Student: How does an antibody grip a surface rich in carboxylates and exposed backbone, groups that water already satisfies? The target is a single-strand DNA-binding protein from Nonomuraea.

Target: MDHNDVQLTGKLSGAPEHREMPSGDTQTAWRLVVRRPQPRPRAVVDTIRCVTYDPDVTAFVEGLASGDRMEVSGAIRCRIYGPPHAKVWRYVVEVASATRAPVPAAEAVVTC

Starting antibody Fv: VH: EVQLVESGGGLVKPGGSLKLSCAASGFSFKYYGMSWVRQTPEKRLEWVAMIRAITGPKYYPDSVKGRFTISRDNAKNTLYLQMSSLRSEDTAMYYCARRKNGGTYDYWGQGTLVTVSS VL: DIQMTQSPASQSASLGESVTITCLASQTNEDYRAWYQQKPGKSPQLLIYAADNLADGVPSRFSGSGSGTKFSFKISSLQAEDFVSYYCQQQEDTPATFGGGTKLEIK

The predicted pose of the binder on its target:
């Protein structure tokens, strides 16, 4: 059996958006900003597109504000668009579960 | 826990009207598609209306199209079915059902009985 | 609309036996298949979704299978509480269609 398992921790960027699918399901999409381990102050981030079709995950993400941290588990998906000579490859993480992530210790050290 | 509680059923004469309600609790109602499914006296299950999540489109089978209207009030966590021009074949137990992704119904209310009789 | 033919309409069996209930769809739609149990005086309860996935809390003696226009539901090692009614369901976008039901009776 092929394996496809993605786990990410990051910050919600912007508001989630909803789209009605022909299947009758609702797709919810958002951006997850994942920081690479880089020396400060030149942080490098990856902005990862996330989608879900699970109403419980949708409700969870809708309960977050931009900048709130979350952990997602799911699978990476690829869709190919366009004519054969000009294909565009689009990747998203299809999220099956999501929870609030704790603030990293480094970000929590502000005592004065 | 998830709860769906139907109300508004009763006895009505042919040609009459009735409005059913379904009070939802224990889940984020706004983000779920919802349906009305009826069970006839012969124990047949028939889908009669669906409304997609949020403020999504409404769908009906030909047997009730133009006579029944599904609606939702997301602020009150309530699903509705307005029935008009009722016929004797509309006699059934009416269930409110929560739509799981992939088109199945994972939670059902206990139902409300509608009897259309002279 | 997809027509659904569920068979048998009733079935007698003894405790500990296995039974199979079948639904035939008029068109192929393989991924949107479900099975429901209904106890007397109660609403239907989801047992199987997406053809072969057990709903939460459903015992492993229940199983679903099938492809194309035929899909099946099996109960292994029948328990006393299993002698109730069962319905298949199929849905593409819309509408949803249900089988006519099977009443399982103790012999």
């Amino acid at each position: 059996m092929d394996h496809n398992d993605v786990q990410l921790t990051g910050k919600l960027s912007g508001a989630p958006e909803h789209r009605e699918m022909p299947s009758g399901d609702t797709q919810t999409a958002w951006r997850l900003v994942v920081r690479r381990p880089q020396p400060r102050p030149r942080a490098v981030v990856d902005t990862i597109r996330c989608v879900t079709y699970d109403p419980d995950v949708t409700a969870f993400v809708e309960g977050l504000a931009s900048g709130d941290r979350m952990e997602v588990s799911g699978a990476i998906r690829c869709r190919i668009y366009g004519p054969p000579h000009a294909k565009v490859w689009r990747y998203v993480v299809e999220v099956a579960s999501a929870t609030r992530a704790p603030v990293p210790a480094a970000e929590a050290v502000v005592t004065c | 826990e998830v709860q769906l509680v139907e109300s508004g059923g009763g006895l009505v004469k042919p040609g009459g009207s009735l409005k059913l309600s379904c009070a939802a609790s224990g889940f984020s109602f706004k983000y779920y598609g919802m349906s009305w499914v009826r069970q006839t006296p012969e124990k047949r299950l028939e889908w009669v209306a669906m409304i997609r999540a949020i403020t999504g489109p409404k769908y009906y089978p030909d047997s009730v199209k133009g006579r029944f209207t599904i609606s939702r009030d997301n602020a009150k966590n309530t699903l509705y079915l307005q029935m008009s021009s009722l016929r004797s074949e509309d006699t059934a137990m009416y269930y409110c059902a929560r739509r799981k992704n992939g088109g199945t119904y994972d939670y059902w209310g206990q139902g409300t009985l509608v009897t259309v009789s002279s | 609309d997809i027509q659904m033919t569920q068979s048998p309409a009733s079935q007698s069996a003894s405790l500990g036996e296995s039974v199979t209930i079948t639904c035939l769809a008029s068109q192929t739609n393989e991924d949107y298949r479900a099975w429901y149990q209904q106890k007397p005086g109660k609403s239907p309860q989801l047992l199987i979704y997406a053809a072969d996935n057990l709903a939460d809390g459903v015992p492993s003696r229940f199983s679903g299978s099938g492809s194309g226009t035929k899909f099946s539901f099996k109960i292994s090692s029948l328990q006393a509480e299993d002698f109730v009614s069962y319905y298949c369901q199929q849905q593409e976008d819309t509408p949803a269609t249900f089988g006519g039901g099977t009443k399982l009776e103790i012999k």

Tutor: It has to compensate for the water it displaces. Structures and binding outcomes here are all computed, not measured. Numbering runs sequentially along each chain, and the parent is the best design so far.

Student: Is light-chain D93Y bad news for binding?

Tutor: Yes, predicted binding weakens. Asp93 only grazes target Pro22 and Ser23, and the mutant has no reliable pose, so contacts don't explain the loss.

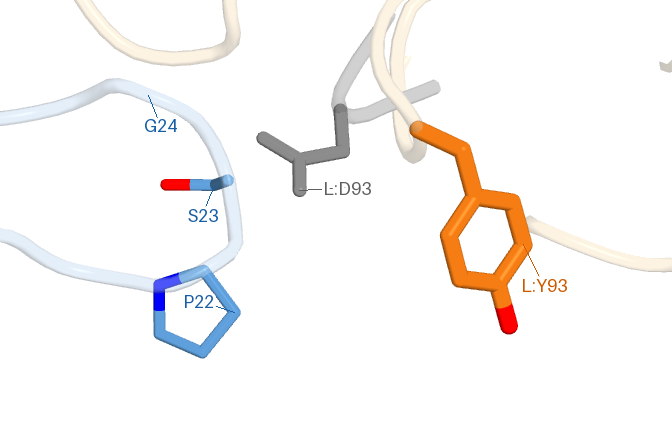
Light-chain D93Y near target Pro22, Ser23 and Gly24, with the old side chain gray, the new orange and the target blue. Dashes in these pictures mark polar contacts in a single prediction; the discussion ignores those that don't recur across predictions.

Student: Does heavy-chain Y32D and I54V with light-chain D93N make a stronger or weaker binder?

Tutor: Far weaker, as modelled, with no trustworthy pose. Heavy-chain Tyr32 rests on target Pro55 and hydrogen-bonds to Asp56, while Ile54 meets target His18. An aspartate facing Asp56 may be repelled, though it isn't tested alone.

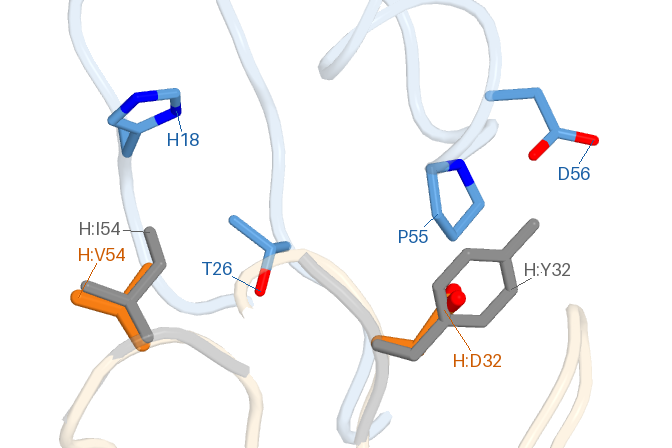
Heavy-chain Y32D and I54V laid onto the parent's pose, near target His18, Pro55 and Asp56.

Student: What do heavy-chain Y31L and R52Y do to binding?

Tutor: Predicted binding falls sharply, and the pose is uncertain. Tyr31 covers target Thr58, Ala59 and Glu62; Arg52 salt-bridges target Glu20 and hydrogen-bonds to the Met21 backbone. Either mutation could be responsible.

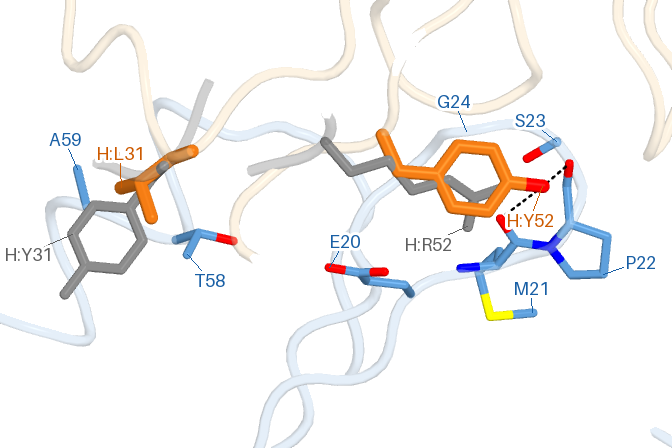
Heavy-chain R52Y and Y31L near target Glu20, Met21, Thr58 and Ala59.

Student: Are heavy-chain R52M and I54Q harmful?

Tutor: Yes, binding is predicted to drop. They replace the partners of target Glu20 and His18, but without a dependable pose the cause stays open.

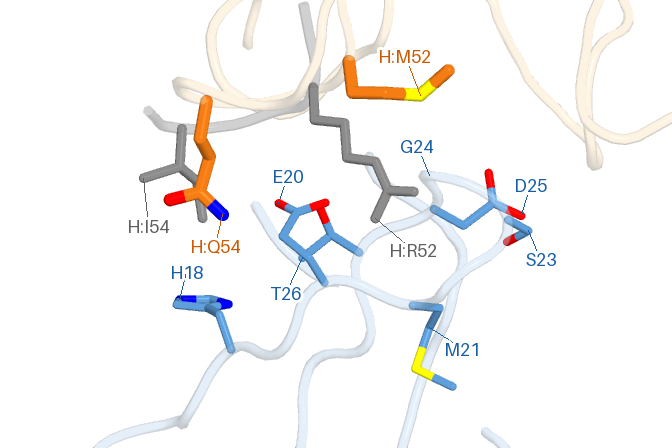
Heavy-chain R52M and I54Q near target His18 and Glu20.

Student: Is the heavy-chain S28P mutant stronger or weaker than the parent?

Tutor: Stronger in the prediction, so it becomes the parent. Serine only brushes Ala59 on the target helix, whereas proline's nonpolar ring settles against it and may stiffen the binder's loop. Light-chain Gln91 also gains a hydrogen bond to the target Ser23 backbone.

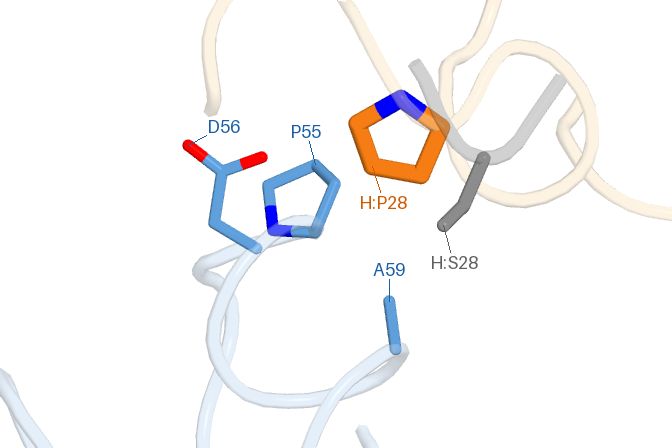
Heavy-chain S28P near target Ala59.

Student: What consequence does heavy-chain Y32R have?

Tutor: Computed binding becomes much weaker, with no reliable pose. Arginine might seem suited to target Asp56, but tyrosine both hydrogen-bonds to it and lies against Pro55. That fit probably matters more than charge.

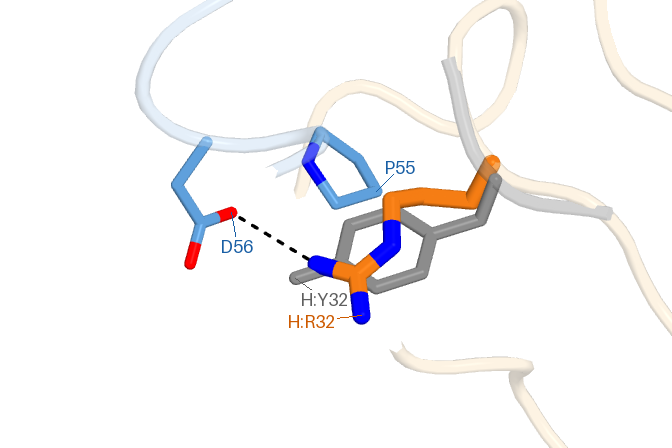
Heavy-chain Y32R near target Pro55 and Asp56.

Student: Are heavy-chain R52L and N101R bad news?

Tutor: No, predicted binding improves, and both are kept. Leu52 still touches target Glu20 and Gly24, without the salt bridge or backbone hydrogen bond. Arg101 retains contact with target Tyr53 and adds a salt bridge to target Glu94, which may compensate.

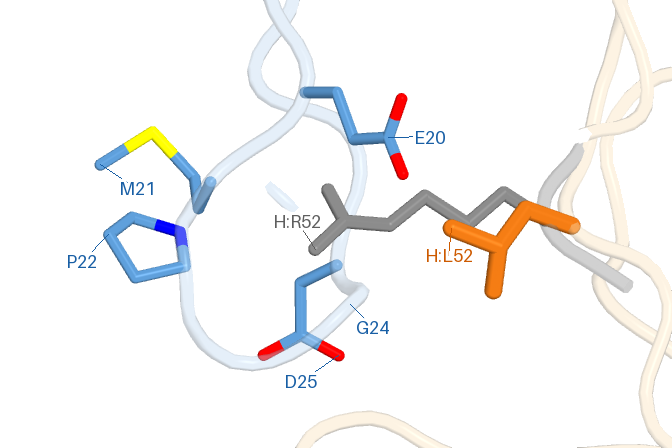
Heavy-chain R52L near target Glu20, Met21 and Gly24.

Student: Is heavy-chain Y31V stronger or weaker?

Tutor: Far weaker by prediction, with no clear pose. Tyr31 spans target Pro55, Thr58, Ala59 and Glu62, and valine is probably too short to cover that helical face.

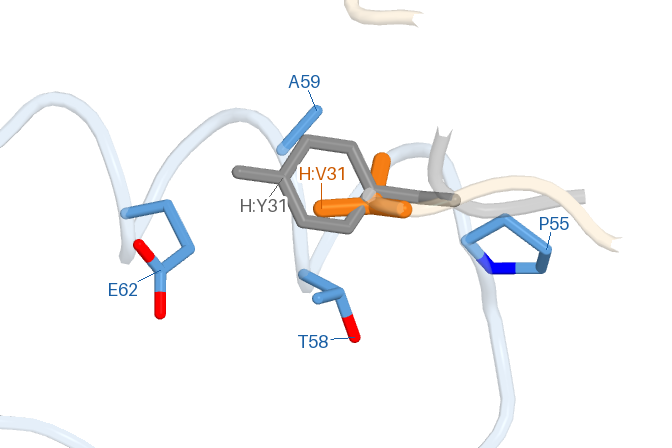
Heavy-chain Y31V near target Pro55, Thr58, Ala59 and Glu62.

Student: What follows from heavy-chain P28D, Y31N and Y59R with light-chain D93E?

Tutor: Modelled binding drops steeply, leaving no trustworthy pose. Tyr59 and Asp93 hardly reach the target, so the likelier cause is replacing the Pro28 and Tyr31 rings with small polar groups against its helix.

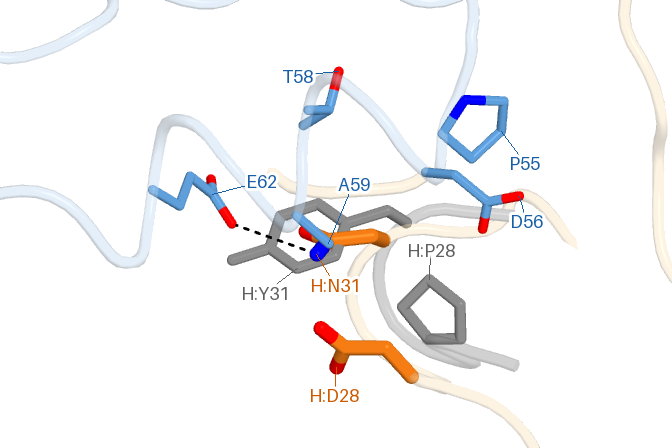
Heavy-chain Y31N and P28D near target Pro55, Thr58, Ala59 and Glu62.

Student: Do heavy-chain T55S and G102K with light-chain T94S hurt?

Tutor: No, they are predicted to help, and all carry forward. Neither serine makes steady target contact, and Lys102 keeps glycine's backbone hydrogen bond to target Asp25. Light-chain Tyr32 now meets target Ser23. Positive charge may suit this acidic neighbourhood, but no mutation is isolated.

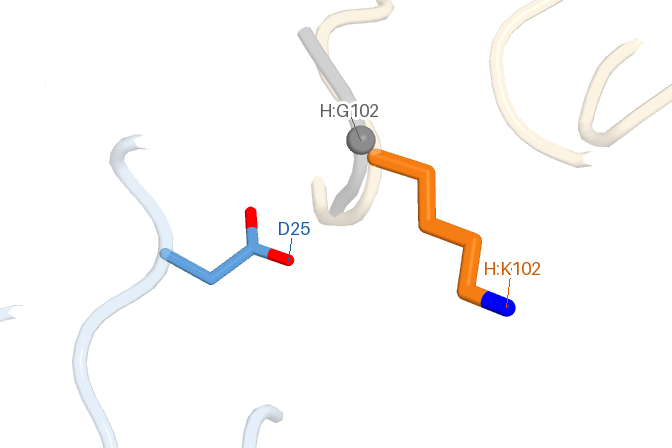
Heavy-chain G102K near target Asp25.

Student: Is heavy-chain R101H with light-chain Q91N stronger or weaker?

Tutor: Weaker, as computed. His101 lets go of target Tyr53 and Glu94, and Asn91 of target Ser23, perhaps because both side chains are shorter. Heavy-chain Arg99 also loses its packing against target Gly24, and Lys102 its bond to target Asp25.

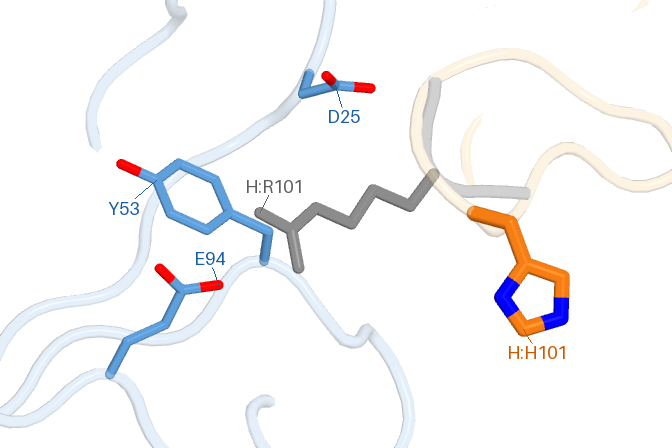
Heavy-chain R101H near target Asp25, Tyr53 and Glu94.

Student: What happens with heavy-chain G33A and L52Y plus light-chain D52S and D93G?

Tutor: Predicted binding strengthens, giving a new parent. Tyr52 keeps leucine's packing and adds hydrogen bonds to the target Met21 and Gly24 backbone. Gly93 bonds backbone to backbone with target Ser23. These bonds plausibly drive the gain, since Ala33 only grazes target Gly24 and light-chain Ser52 makes no steady contact.

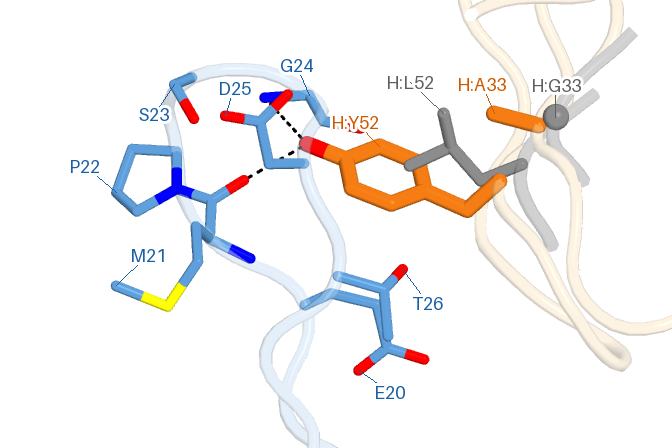
Heavy-chain L52Y and G33A near target Glu20, Met21 and Gly24.

Student: Is heavy-chain P57V with light-chain Y32G bad news?

Tutor: Yes, the predicted loss is large. Glycine removes tyrosine's hydrogen bonds to target Ser23 and Asp25, and Val57 leaves target Glu20. Heavy-chain Arg99 and Lys102 also lose hydrogen bonds. New ones from heavy-chain Ile54 and Ser55 to Glu20 apparently cannot compensate.

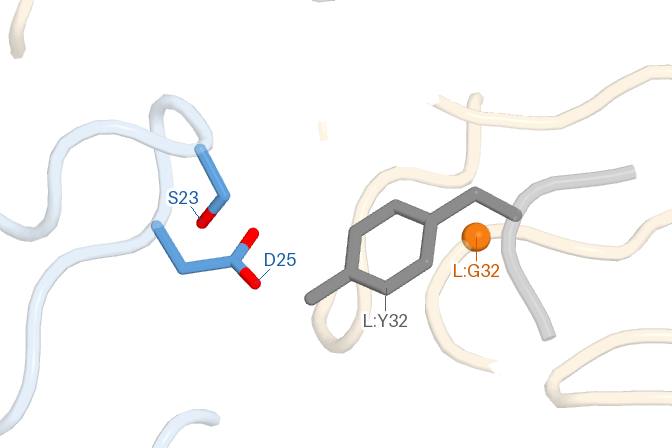
Light-chain Y32G near target Ser23 and Asp25.

Student: Is the mutant with heavy-chain Y52F, P57R and R99N plus light-chain Y32P stronger or weaker?

Tutor: Much weaker in the model. Phe52 still packs but lacks the hydrogen-bonding hydroxyl, and Arg57 scarcely reaches target Glu20. Asn99 and Pro32 abandon the target stretch from Ser23 to Asp25. Heavy-chain Ser55 gains bonds to Glu20, but Lys100 loses its salt bridge to target Asp56. The blame can't be apportioned.

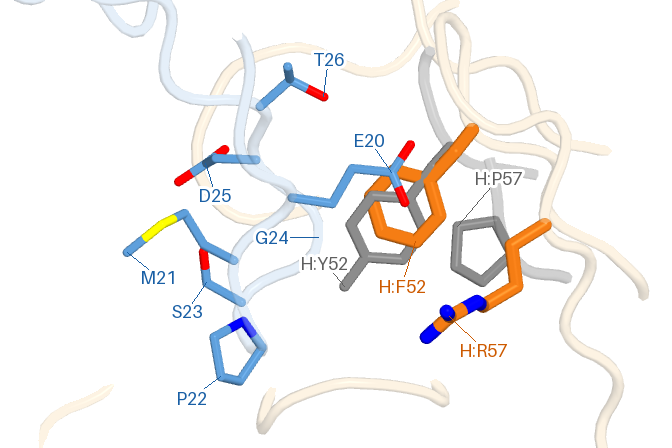
Heavy-chain Y52F and P57R near target Glu20, Met21 and Gly24.

Student: What comes of heavy-chain Y32F, I54L and R101N with light-chain G93T?

Tutor: Binding is expected to weaken. Phe32 and Leu54 keep their packing, Asn101 touches target Tyr53 and Asp54, and Thr93 meets target Pro22. However, Phe32 loses the hydrogen bond to target Asp56, and Thr93 the one to target Ser23, which may explain the decline.

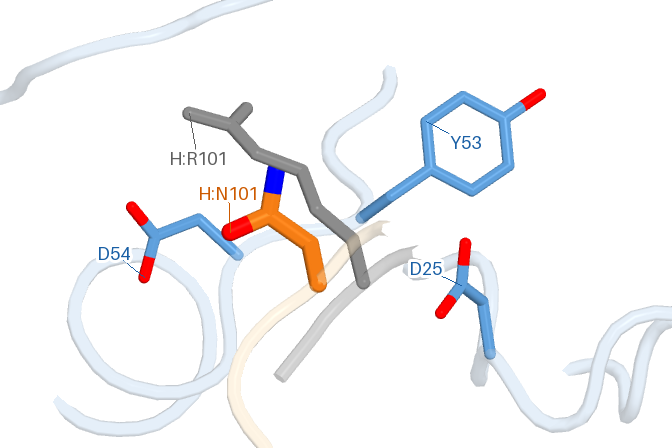
Heavy-chain R101N near target Tyr53 and Asp54.

Student: Do heavy-chain K30R, I54L and K100Y harm binding?

Tutor: Yes, according to the prediction. Arg30 makes no steady contact, and Leu54 still meets target His18. Tyr100 trades salt bridges with target Asp54 and Asp56 for a hydrogen bond to Asp54 and packing against it and Pro55, suggesting that charge serves better here.

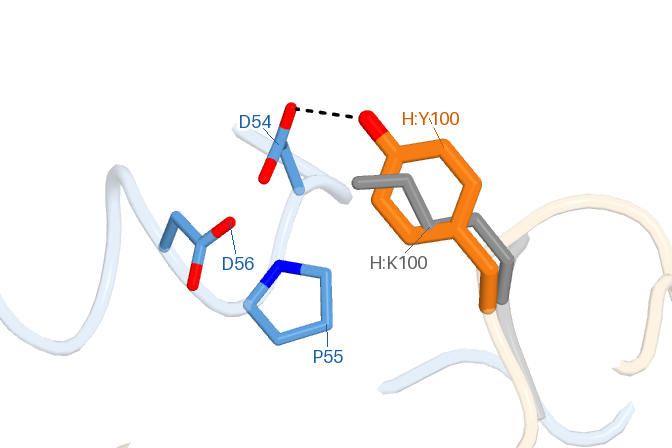
Heavy-chain K100Y near target Asp54, Pro55 and Asp56.

Student: Which design is best overall?

Tutor: The one carrying heavy-chain S28P, G33A, R52Y, T55S, N101R and G102K with light-chain D52S, D93G and T94S. It is predicted to bind far better than the start, with a confidently modelled interface.

Final design: VH: EVQLVESGGGLVKPGGSLKLSCAASGFPFKYYAMSWVRQTPEKRLEWVAMIYAISGPKYYPDSVKGRFTISRDNAKNTLYLQMSSLRSEDTAMYYCARRKRKGTYDYWGQGTLVTVSS VL: DIQMTQSPASQSASLGESVTITCLASQTNEDYRAWYQQKPGKSPQLLIYAASNLADGVPSRFSGSGSGTKFSFKISSLQAEDFVSYYCQQQEGSPATFGGGTKLEIK

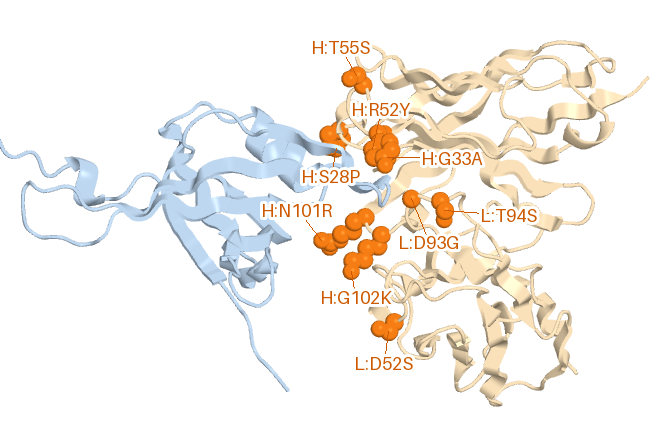
The final complex, with the target pale blue, the binder pale orange and the changed side chains as orange spheres.

Student: What does this target want from a binder?

Tutor: Against the target helix, the predictions favor rings: heavy-chain Pro28, Tyr31 and Tyr32. Along target Glu20 to Asp25, they favor hydrogen bonds from heavy-chain Tyr52 and Arg99, light-chain Tyr32 and the light-chain Gly93 backbone. They also favor long, positive side chains at heavy-chain 99 to 102, near target Asp25, Tyr53, Asp54 and Asp56.

They disfavor shrinking heavy-chain Tyr31, putting charge at heavy-chain 32, placing bulk at light-chain 93 and removing hydrogen-bonding tyrosine hydroxyls. Many of these preferences come from combined mutations, so they remain inferences.